Nanobody substitutions against a TIGR02453 family protein

The site on this TIGR02453 family protein posed a problem of mixed chemistry. Its loops and strands set aromatic and aliphatic side chains among acidic and basic ones, so a binder had to cover greasy surface while accommodating charges of both signs. Nothing was measured: all structures and effects on binding were computed predictions.

Target sequence: MLEPQTLTFLKQLKKNNNKPWFDAHRAQYEAARIDFQNFIQLVIDRLQQSDPSITGTIARNCMFRINRDIRFSNDKTPYKTNFGASIKTGGRKSGLAGYYFHLEPGSSFVGGGLWMPEAPALKAVRQEIDYNWDEFQAIIKAKTFQKNFGDVYSADEIRLSTVPKGYEKDNPAIEYLKLKSFIAETSITDEELFTASLHKKTVAAFEALQPLLQFINRAITD

Starting nanobody: DVQLVESGGGLVQPGGSLRLSCAASGFISDNVEQGWFRQAPGKEREFIGAIEGEGGKTFYAVSEKGRFTISRDNSKNTLYLQMNSLRPEDTAVYYCAAIRLGYGDQESNLYWGQGTLVTVSS

Modelled complex:
């Protein structure tokens, strides 16, 4: 479970998103960051038993800076109002599909997958879905996947309006081939963040995701 | 990998117009935000404006005075900068840039072209 002070800090940061306030509350930031980091390490230590590809992963290396990238943004507020951890083979920048935990007041979730891949990786994943459609369906239709996620996330901002080049409208996989990202996630309520079972719920969701991650990563690395 | 190649720079007289192009490869244009920067001799690189990856909305630096227009042709994967009413102060190397948006808290990746020189003089 997470300490209540961790979520309280993020709520306060959202209300006071400026450098003078942040500098005055740096001790609370460090406590919140360490609390989240310890939770993520607990998850990794459990998860690596079922996923050897992340063996030896250190939670500190899975986390991101609190500073926002504002270089292309009209909104110049300097800090994120969330913590995040990306757990995957080769580290945060590997370009592979991975697990993700998002801690944000009112908007926390767990899940992962492959977000906005470069064109070669996207082509590879589409080819894998097309060639191995029965396997992909079995992954999505599995009871544990359905229970945690329902389906791969689909929304207008991550799907093509037209059929991708090289495929036909009547391809049985067409609705997945149109996707530009392959993500599954499930929400976590603020109350659930403080339960003793949070790490078990998290690991169970990640284990339900493993077949999809393995399918995607096989396509990228093969 | 992402590659960005600018073209269309050159010598132009004050009051003239010029259109810069940025050909992009290695990404799906809807997955990135793209923009223009410039660097005058002896000065820091300056943001001009950008276009969002989704929806195609543009936004410009606060200091931008409405003489420059950004557009994109997704079928050619090409970003444009239309510059009108050029002044000698606009003399700079113009850079195309792209930023790949991260998932959740993941880092964004920033890519730069090699630049194209625009000289405004009589």
């Amino acid at each position: 479970m997470l300490e209540p002070q961790t979520l309280t800090f993020l709520k306060q940061l959202k209300k006071n998103n400026n450098k003078p306030w942040f500098d005055a509350h740096r001790a609370q930031y460090e406590a919140a960051r360490i609390d989240f980091q310890n939770f993520i390490q607990l998850v990794i230590d459990r998860l690596q038993q079922s996923d050897p590809s992340i063996t030896g992963t250190i939670a500190r290396n899975c986390m991101f800076r609190i500073n926002r990238d504002i270089r292309f943004s009209n909104d110049k507020t300097p800090y994120k109002t969330n913590f995040g951890a990306s757990i995957k083979t080769g580290g945060r920048k590997s370009g592979l599909a991975g697990y993700y935990f998002h801690l944000e007041p009112g908007s926390s979730f767990v899940g992962g997958g492959l977000w906005m891949p470069e064109a070669p990786a996207l082509k590879a994943v589409r080819q894998e879905i097309d060639y191995n459609w029965d396997e992909f369906q079995a992954i999505i239709k599995a009871k544990t996947f359905q229970k945690n996620f329902g389906d791969v996330y689909s929304a207008d901002e991550i799907r093509l309006s037209t059929v991708p080049k090289g495929y036909e409208k009547d391809n049985p996989a067409i609705e997945y081939l149109k996707l530009k990202s392959f993500i599954a996630e499930t929400s976590i309520t603020d109350e659930e963040l403080f339960t003793a079972s949070l790490h078990k719920k998290t690991v169970a969701a990640f284990e339900a995701l493993q077949p999809l991650l393995q399918f995607i990563n096989r396509a990228i690395t093969d | 990998d992402v590659q960005l190649v600018e073209s269309g720079g050159g010598l132009v007289q004050p009051g003239g117009s010029l259109r810069l192009s940025c050909a992009a490869s290695g990404f799906i244009s809807d997955n990135v935000e793209q923009g223009w920067f410039r660097q005058a001799p002896g000065k820091e690189r300056e943001f001009i404006g950008a276009i969002e990856g989704e929806g195609g909305k543009t936004f410009y630096a606060v200091s931008e005075k409405g003489r420059f227009t950004i557009s994109r042709d997704n079928s050619k994967n090409t970003l444009y900068l239309q510059m009108n009413s050029l002044r000698p102060e606009d003399t700079a190397v113009y850079y195309c840039a792209a930023i790949r948006l991260g998932y959740g808290d993941q880092e964004s990746n920033l890519y730069w072209g090699q630049g194209t020189l625009v000289t405004v003089s009589s």

Numbering runs sequentially along each chain, without an antibody scheme, and residues belong to the binder unless marked as the target's. In the starting model, CDR3 supplied most of the interface, with help from CDR1, CDR2 and the framework. Each trial was compared with the reference, the best design up to that point.

1. The first trial was G26->Y + E54->R. G26 in CDR1 grazed target E118 and A119, while E54 in CDR2 had no stable partner. With these introduced, the predicted verdict for binding was essentially no change, and the reference stayed. Y26 lay against target L122, but I28 lost that same contact, suggesting an exchange with little net gain. R54 found no partner either.

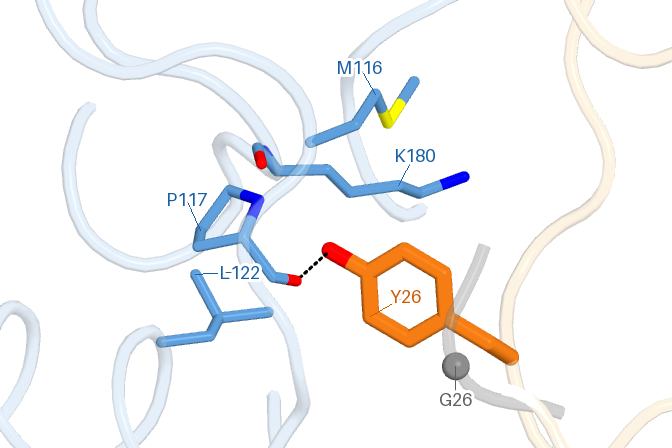
G26->Y near target M116, P117 and L122, with the old side chain superposed in gray, the new one in orange and target residues in blue. Only one of the repeated predictions is pictured each time, with dashes for its possible hydrogen bonds; the text follows the consensus of the predictions, so the two can differ.

2. Y103->T + Y111->L replaced CDR3 tyrosines. Y103 nestled among target Y100, F109, W115 and I183 and hydrogen-bonded to target E185, while Y111 hydrogen-bonded to target E118. The pair probably impaired binding, by prediction, and was dropped. No reliable bound structure emerged. Threonine was plausibly too short to replace the ring, and leucine's side chain could not hydrogen-bond, but the effects were not separated.

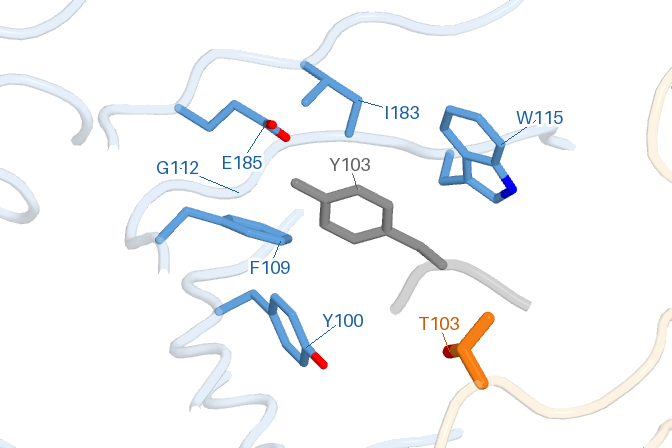
Y103->T overlaid on the earlier pose, among target Y100, F109, W115, I183 and E185.

3. Next came N31->I + R100->I + L110->W. N31 in CDR1 rested on target M116. In CDR3, R100 bonded to the backbone of that methionine and formed a salt bridge with target E118, while L110 lay against target R71 and F72. The set was computed to be affinity-reducing and was discarded. The complex could not be modelled with confidence, so crowding by tryptophan and the loss of polar groups remained only possible causes.

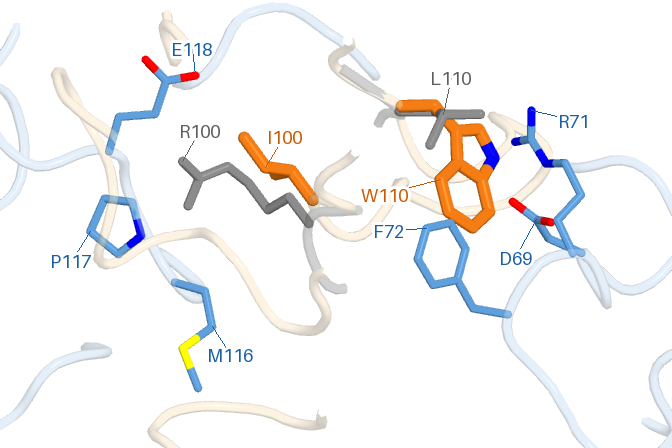
R100->I + L110->W overlaid on the earlier pose, with target R71, F72, M116 and E118.

4. R100->D + L101->Y changed the same arginine and its CDR3 neighbour, which brushed target W115. Given this pair, predicted binding dropped, and the reference stood. The variant's placement was uncertain. Aspartate might have been repelled by target E118, although the bulkier tyrosine could also have been responsible.

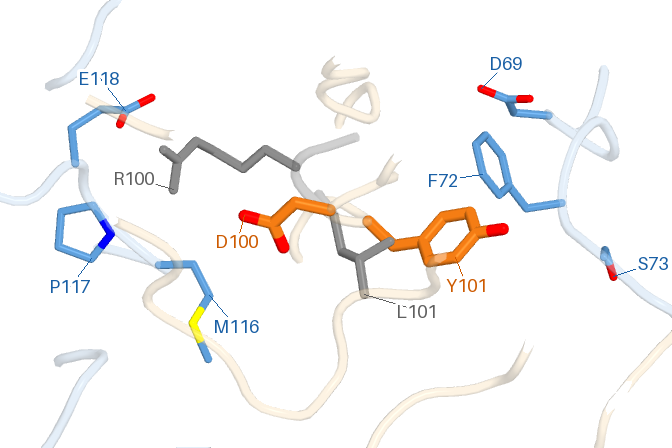
R100->D + L101->Y with target D69, F72, M116 and E118.

5. G35->W + Y103->M altered a CDR1 glycine at the edge of target F72 and the tyrosine in the target's aromatic cluster. The change hurt modelled binding and was not kept. No dependable geometry was available to explain it. Methionine, though hydrophobic, lacked tyrosine's flat ring and hydroxyl, and tryptophan may not have fitted where glycine had been.

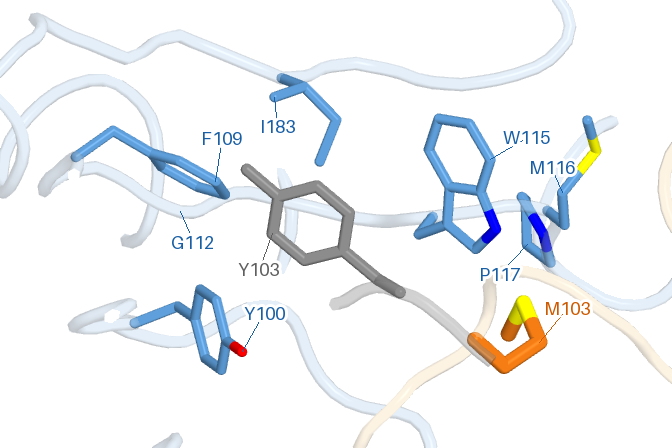
Y103->M overlaid on the earlier pose, beside target Y100, F109, W115 and I183.

6. N31->V + G102->F involved the asparagine on target M116 and a CDR3 glycine that skimmed target W115. With both introduced, the computed verdict was impaired binding, so the reference remained. The model settled on no convincing arrangement. A large ring immediately before Y103 might have distorted the loop, but valine's share was unknown.

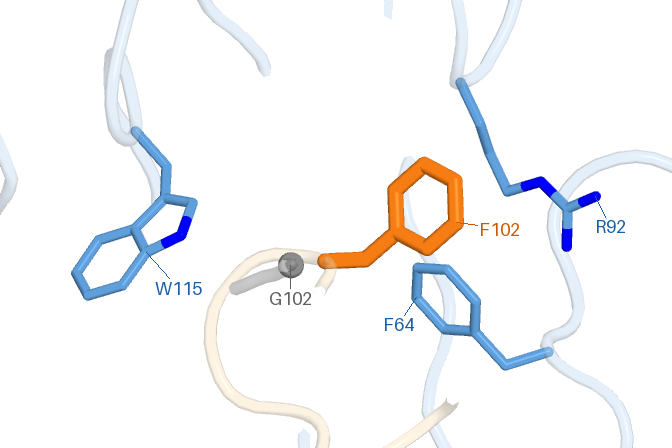
G102->F with target F64, R92 and W115.

7. I99->E + L110->I changed CDR3 residues that both touched target F72, with L110 also reaching target R71. The model indicated that this probably improved binding, and the variant became the reference. Both new side chains still met target F72, I110 gave up target R71, and Q106 gained packing and a hydrogen bond with target S86. A shift in how CDR3 sat may have helped, since the local contacts offered no clear explanation.

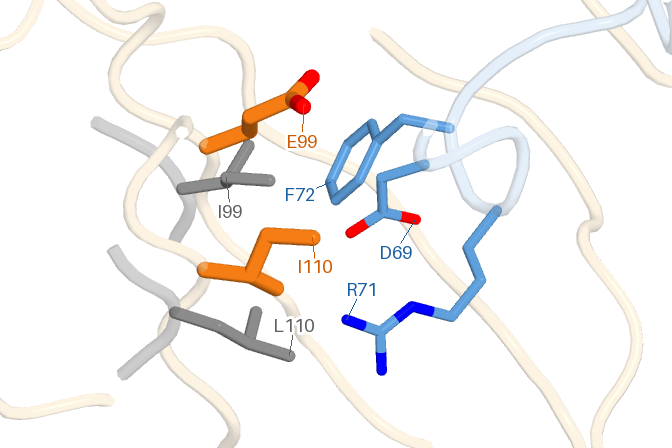
I99->E + L110->I beside target D69, R71 and F72.

8. I28->V + E52->D shortened a CDR1 residue that now only grazed target L122 and a CDR2 residue without a steady contact. The pair was predicted to be roughly affinity-neutral and was left behind. V28 and D52 behaved like their predecessors, consistent with conservative changes at the periphery. Elsewhere, a salt bridge from E107 to target R65 and a backbone hydrogen bond from D105 to target K80 appeared, while Q106 lost its packing against target S86.

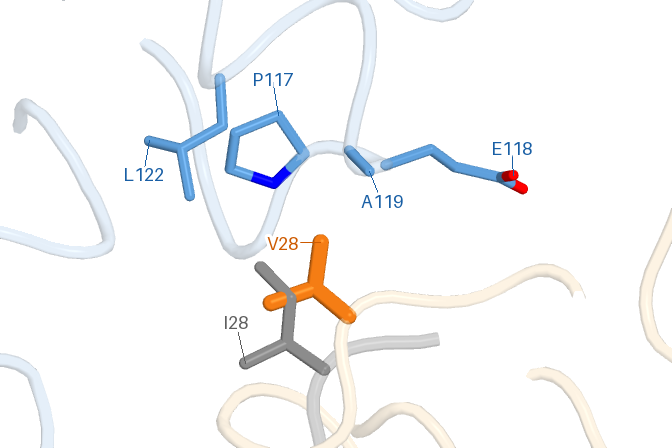
I28->V near target P117, E118, A119 and L122.

9. In I28->V + N31->T + E54->L, the old residues respectively brushed target L122, rested on target M116 and lay against target E157. Expected binding stayed about level, and the reference was unchanged. V28 skimmed target A119, T31 touched target M116 and K180, and L54 remained against target E157. Neither the added contact nor removing an acid beside another acid brought an evident benefit in this combination.

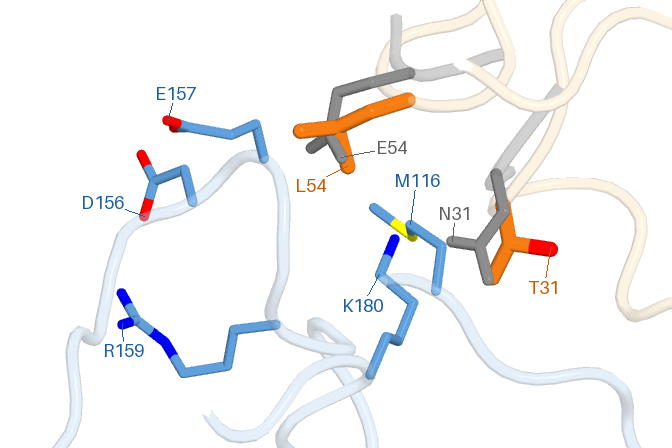
N31->T + E54->L with target M116, E157 and K180.

10. N31->T + R100->Q changed residues that both leaned on target M116, with R100 also paired with target E118. The change helped predicted binding and was carried forward. T31 moved to target E157, Q100 kept target M116 without the salt bridge, and packing was lost between A50 and target F72 and between Q106 and target S86. The salt bridge was evidently dispensable, though the contacts did not explain the gain. Neutral glutamine may have been cheaper to bury than arginine, but it was not tested alone.

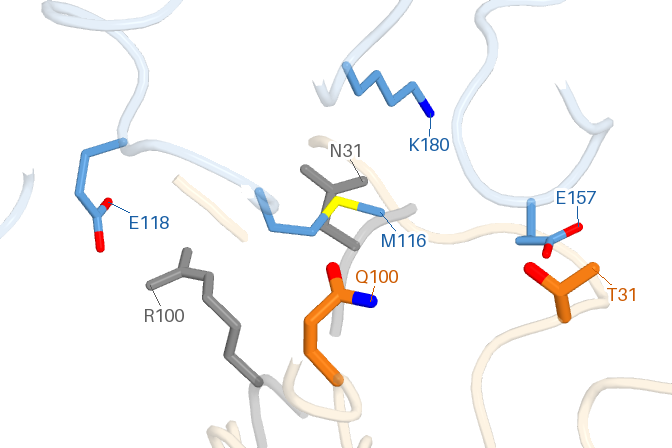
N31->T + R100->Q with target M116, E118, E157 and K180.

11. Y103->R + G104->Q replaced the tyrosine in the aromatic cluster and the adjacent glycine, which lightly touched target Y100 and H102. Once these were introduced, the predicted verdict was a large impairment of binding, and the variant was rejected. It had no trustworthy bound position. Placing a charge among hydrophobic residues and adding bulk at a flexible glycine were both plausible penalties.

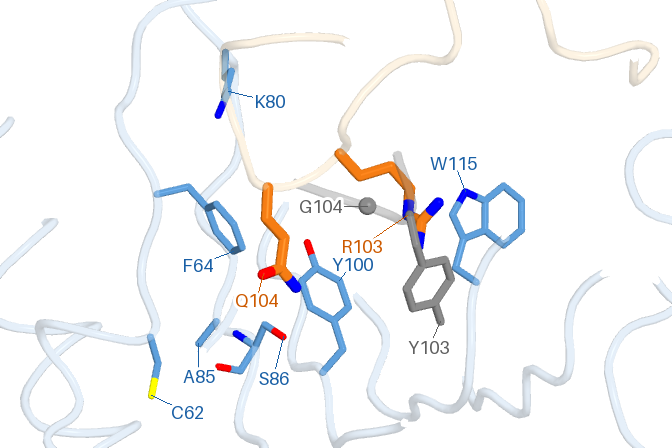
Y103->R + G104->Q overlaid on the earlier pose, with target F64, K80, Y100 and W115.

12. I28->V + E33->T + G102->S followed. I28 by now lacked a steady partner, E33 in CDR1 scarcely reached target F72, and G102 skimmed target W115. In the model, the set probably improved binding, and it became the reference. T33 settled against target F72, while V28 and S102 only brushed target K180 and W115, respectively. Q106 gained hydrogen bonds to target K80, N82 and Y100, D105 lost its packing with target F64 and K80, and E99 moved away from the like-charged target D69. A compact, neutral neighbour for the phenyl ring and a reorganized CDR3 were likely contributors, though no substitution was isolated.

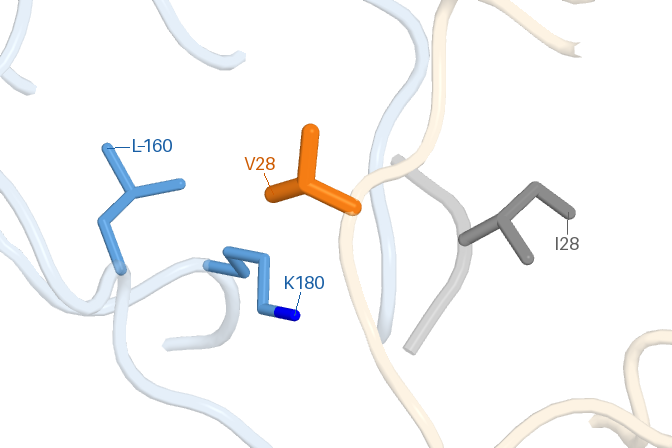
I28->V near target L160 and K180.

13. S29->F + Q100->L changed a CDR1 serine grazing target E157 and K180 and the glutamine, now only loosely touching target M116. The pair was computed to be about affinity-neutral and was not adopted. Neither new side chain held a contact, although V28 closed onto target K180. The added hydrophobic surface apparently found nothing to cover.

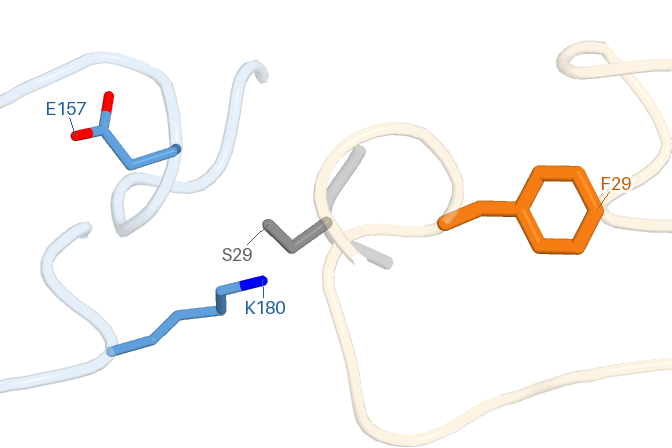
S29->F near target E157 and K180.

14. F59->Y + A97->V + S108->N addressed a single target loop. F59 in CDR2 lay along target F72, S73 and N74, while in CDR3, A97 touched target F72 and S108 touched target D69. Given these substitutions, modelled binding fell, and the reference held. Y59 traded packing against target F72 for a hydrogen bond to its backbone, V97 kept its contact, and N108 added a hydrogen bond to target D69. The new bonds may not have repaid the cost of stripping water from polar groups, or valine may have crowded the ring.

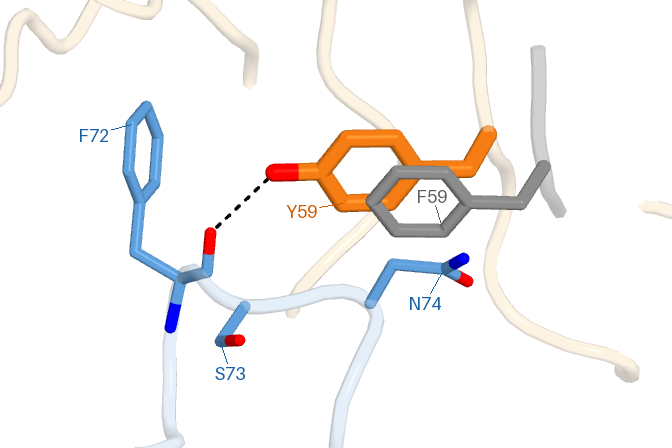
F59->Y beside target F72, S73 and N74.

15. V32->I + E54->L + L101->K spanned all the CDRs. V32 had no stable contact, E54 sat close to the like-charged target E157, and the backbone of L101 hydrogen-bonded to target W115. The change was predicted to help binding and gave a new reference. L54 lay against target M116 and E157, K101 preserved the backbone bond, and I32 still had no partner. F47 and A50 closed onto target F72 and T31 onto target K180, while F59 left target S73 and N74. Relief of repulsion was plausible, but E54->L had also been part of the neutral trial 9, so any benefit seemed to depend on its surroundings.

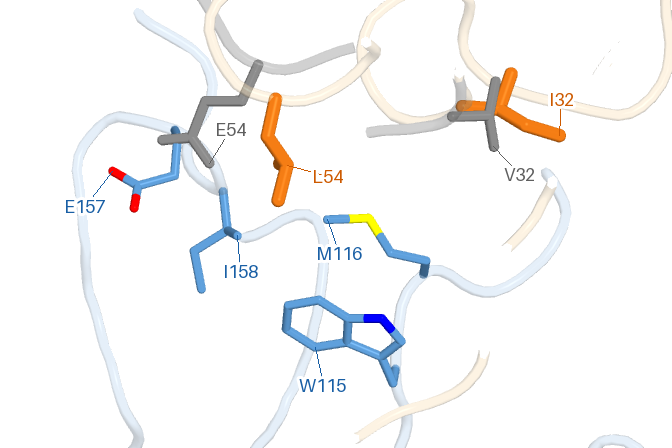
V32->I + E54->L, with the old binder superposed on the new pose, near target W115, M116, E157 and I158.

That reference was the best design overall, combining the substitutions of trials 7, 10, 12 and 15. Its predicted binding was far better than that of the starting nanobody, although the interface was modelled with only moderate confidence.

Final nanobody: DVQLVESGGGLVQPGGSLRLSCAASGFVSDTITQGWFRQAPGKEREFIGAIEGLGGKTFYAVSEKGRFTISRDNSKNTLYLQMNSLRPEDTAVYYCAAEQKSYGDQESNIYWGQGTLVTVSS

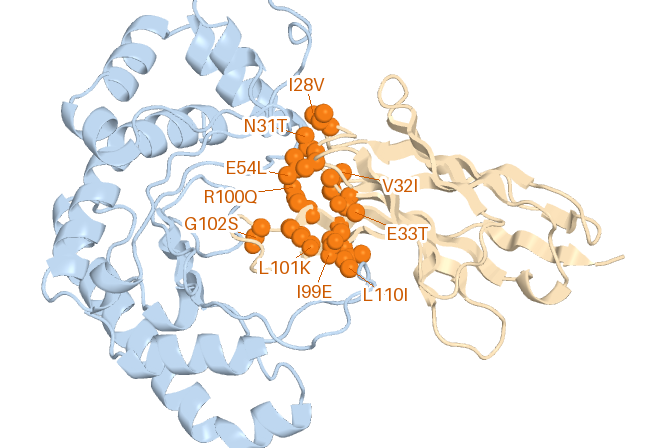
The whole final complex, with the target in pale blue, the binder in pale orange and side chains that differ from the start as orange spheres.

The predictions favored a binder built around hydrophobic anchors. Y103 offered a ring to target Y100, F109, W115 and I183 and a hydroxyl to target E185. Every variant lacking it fared worse, though each carried another substitution. Target F72 was surrounded by small T33, A50 and A97, aromatic F37, F47 and F59, and the side chains of E99 and I110. E99 ended up near target D69 again, so its charge was not clearly an asset.

Around these anchors, the favored design had glutamine at 106 hydrogen-bonding to target K80, N82 and Y100, and acids at 30 and 107 pairing with target K180 and R92, respectively. Uncharged T31, L54 and Q100 lay beside target M116. With the caution that substitutions always came in groups, the predictions argued against replacing Y103, placing an acid at 100, or adding bulk at 35, 102, 104 or 110. They gave no evident reward for aromatics at 26 or 29, or for extra hydrogen bonds to the loop bearing target F72.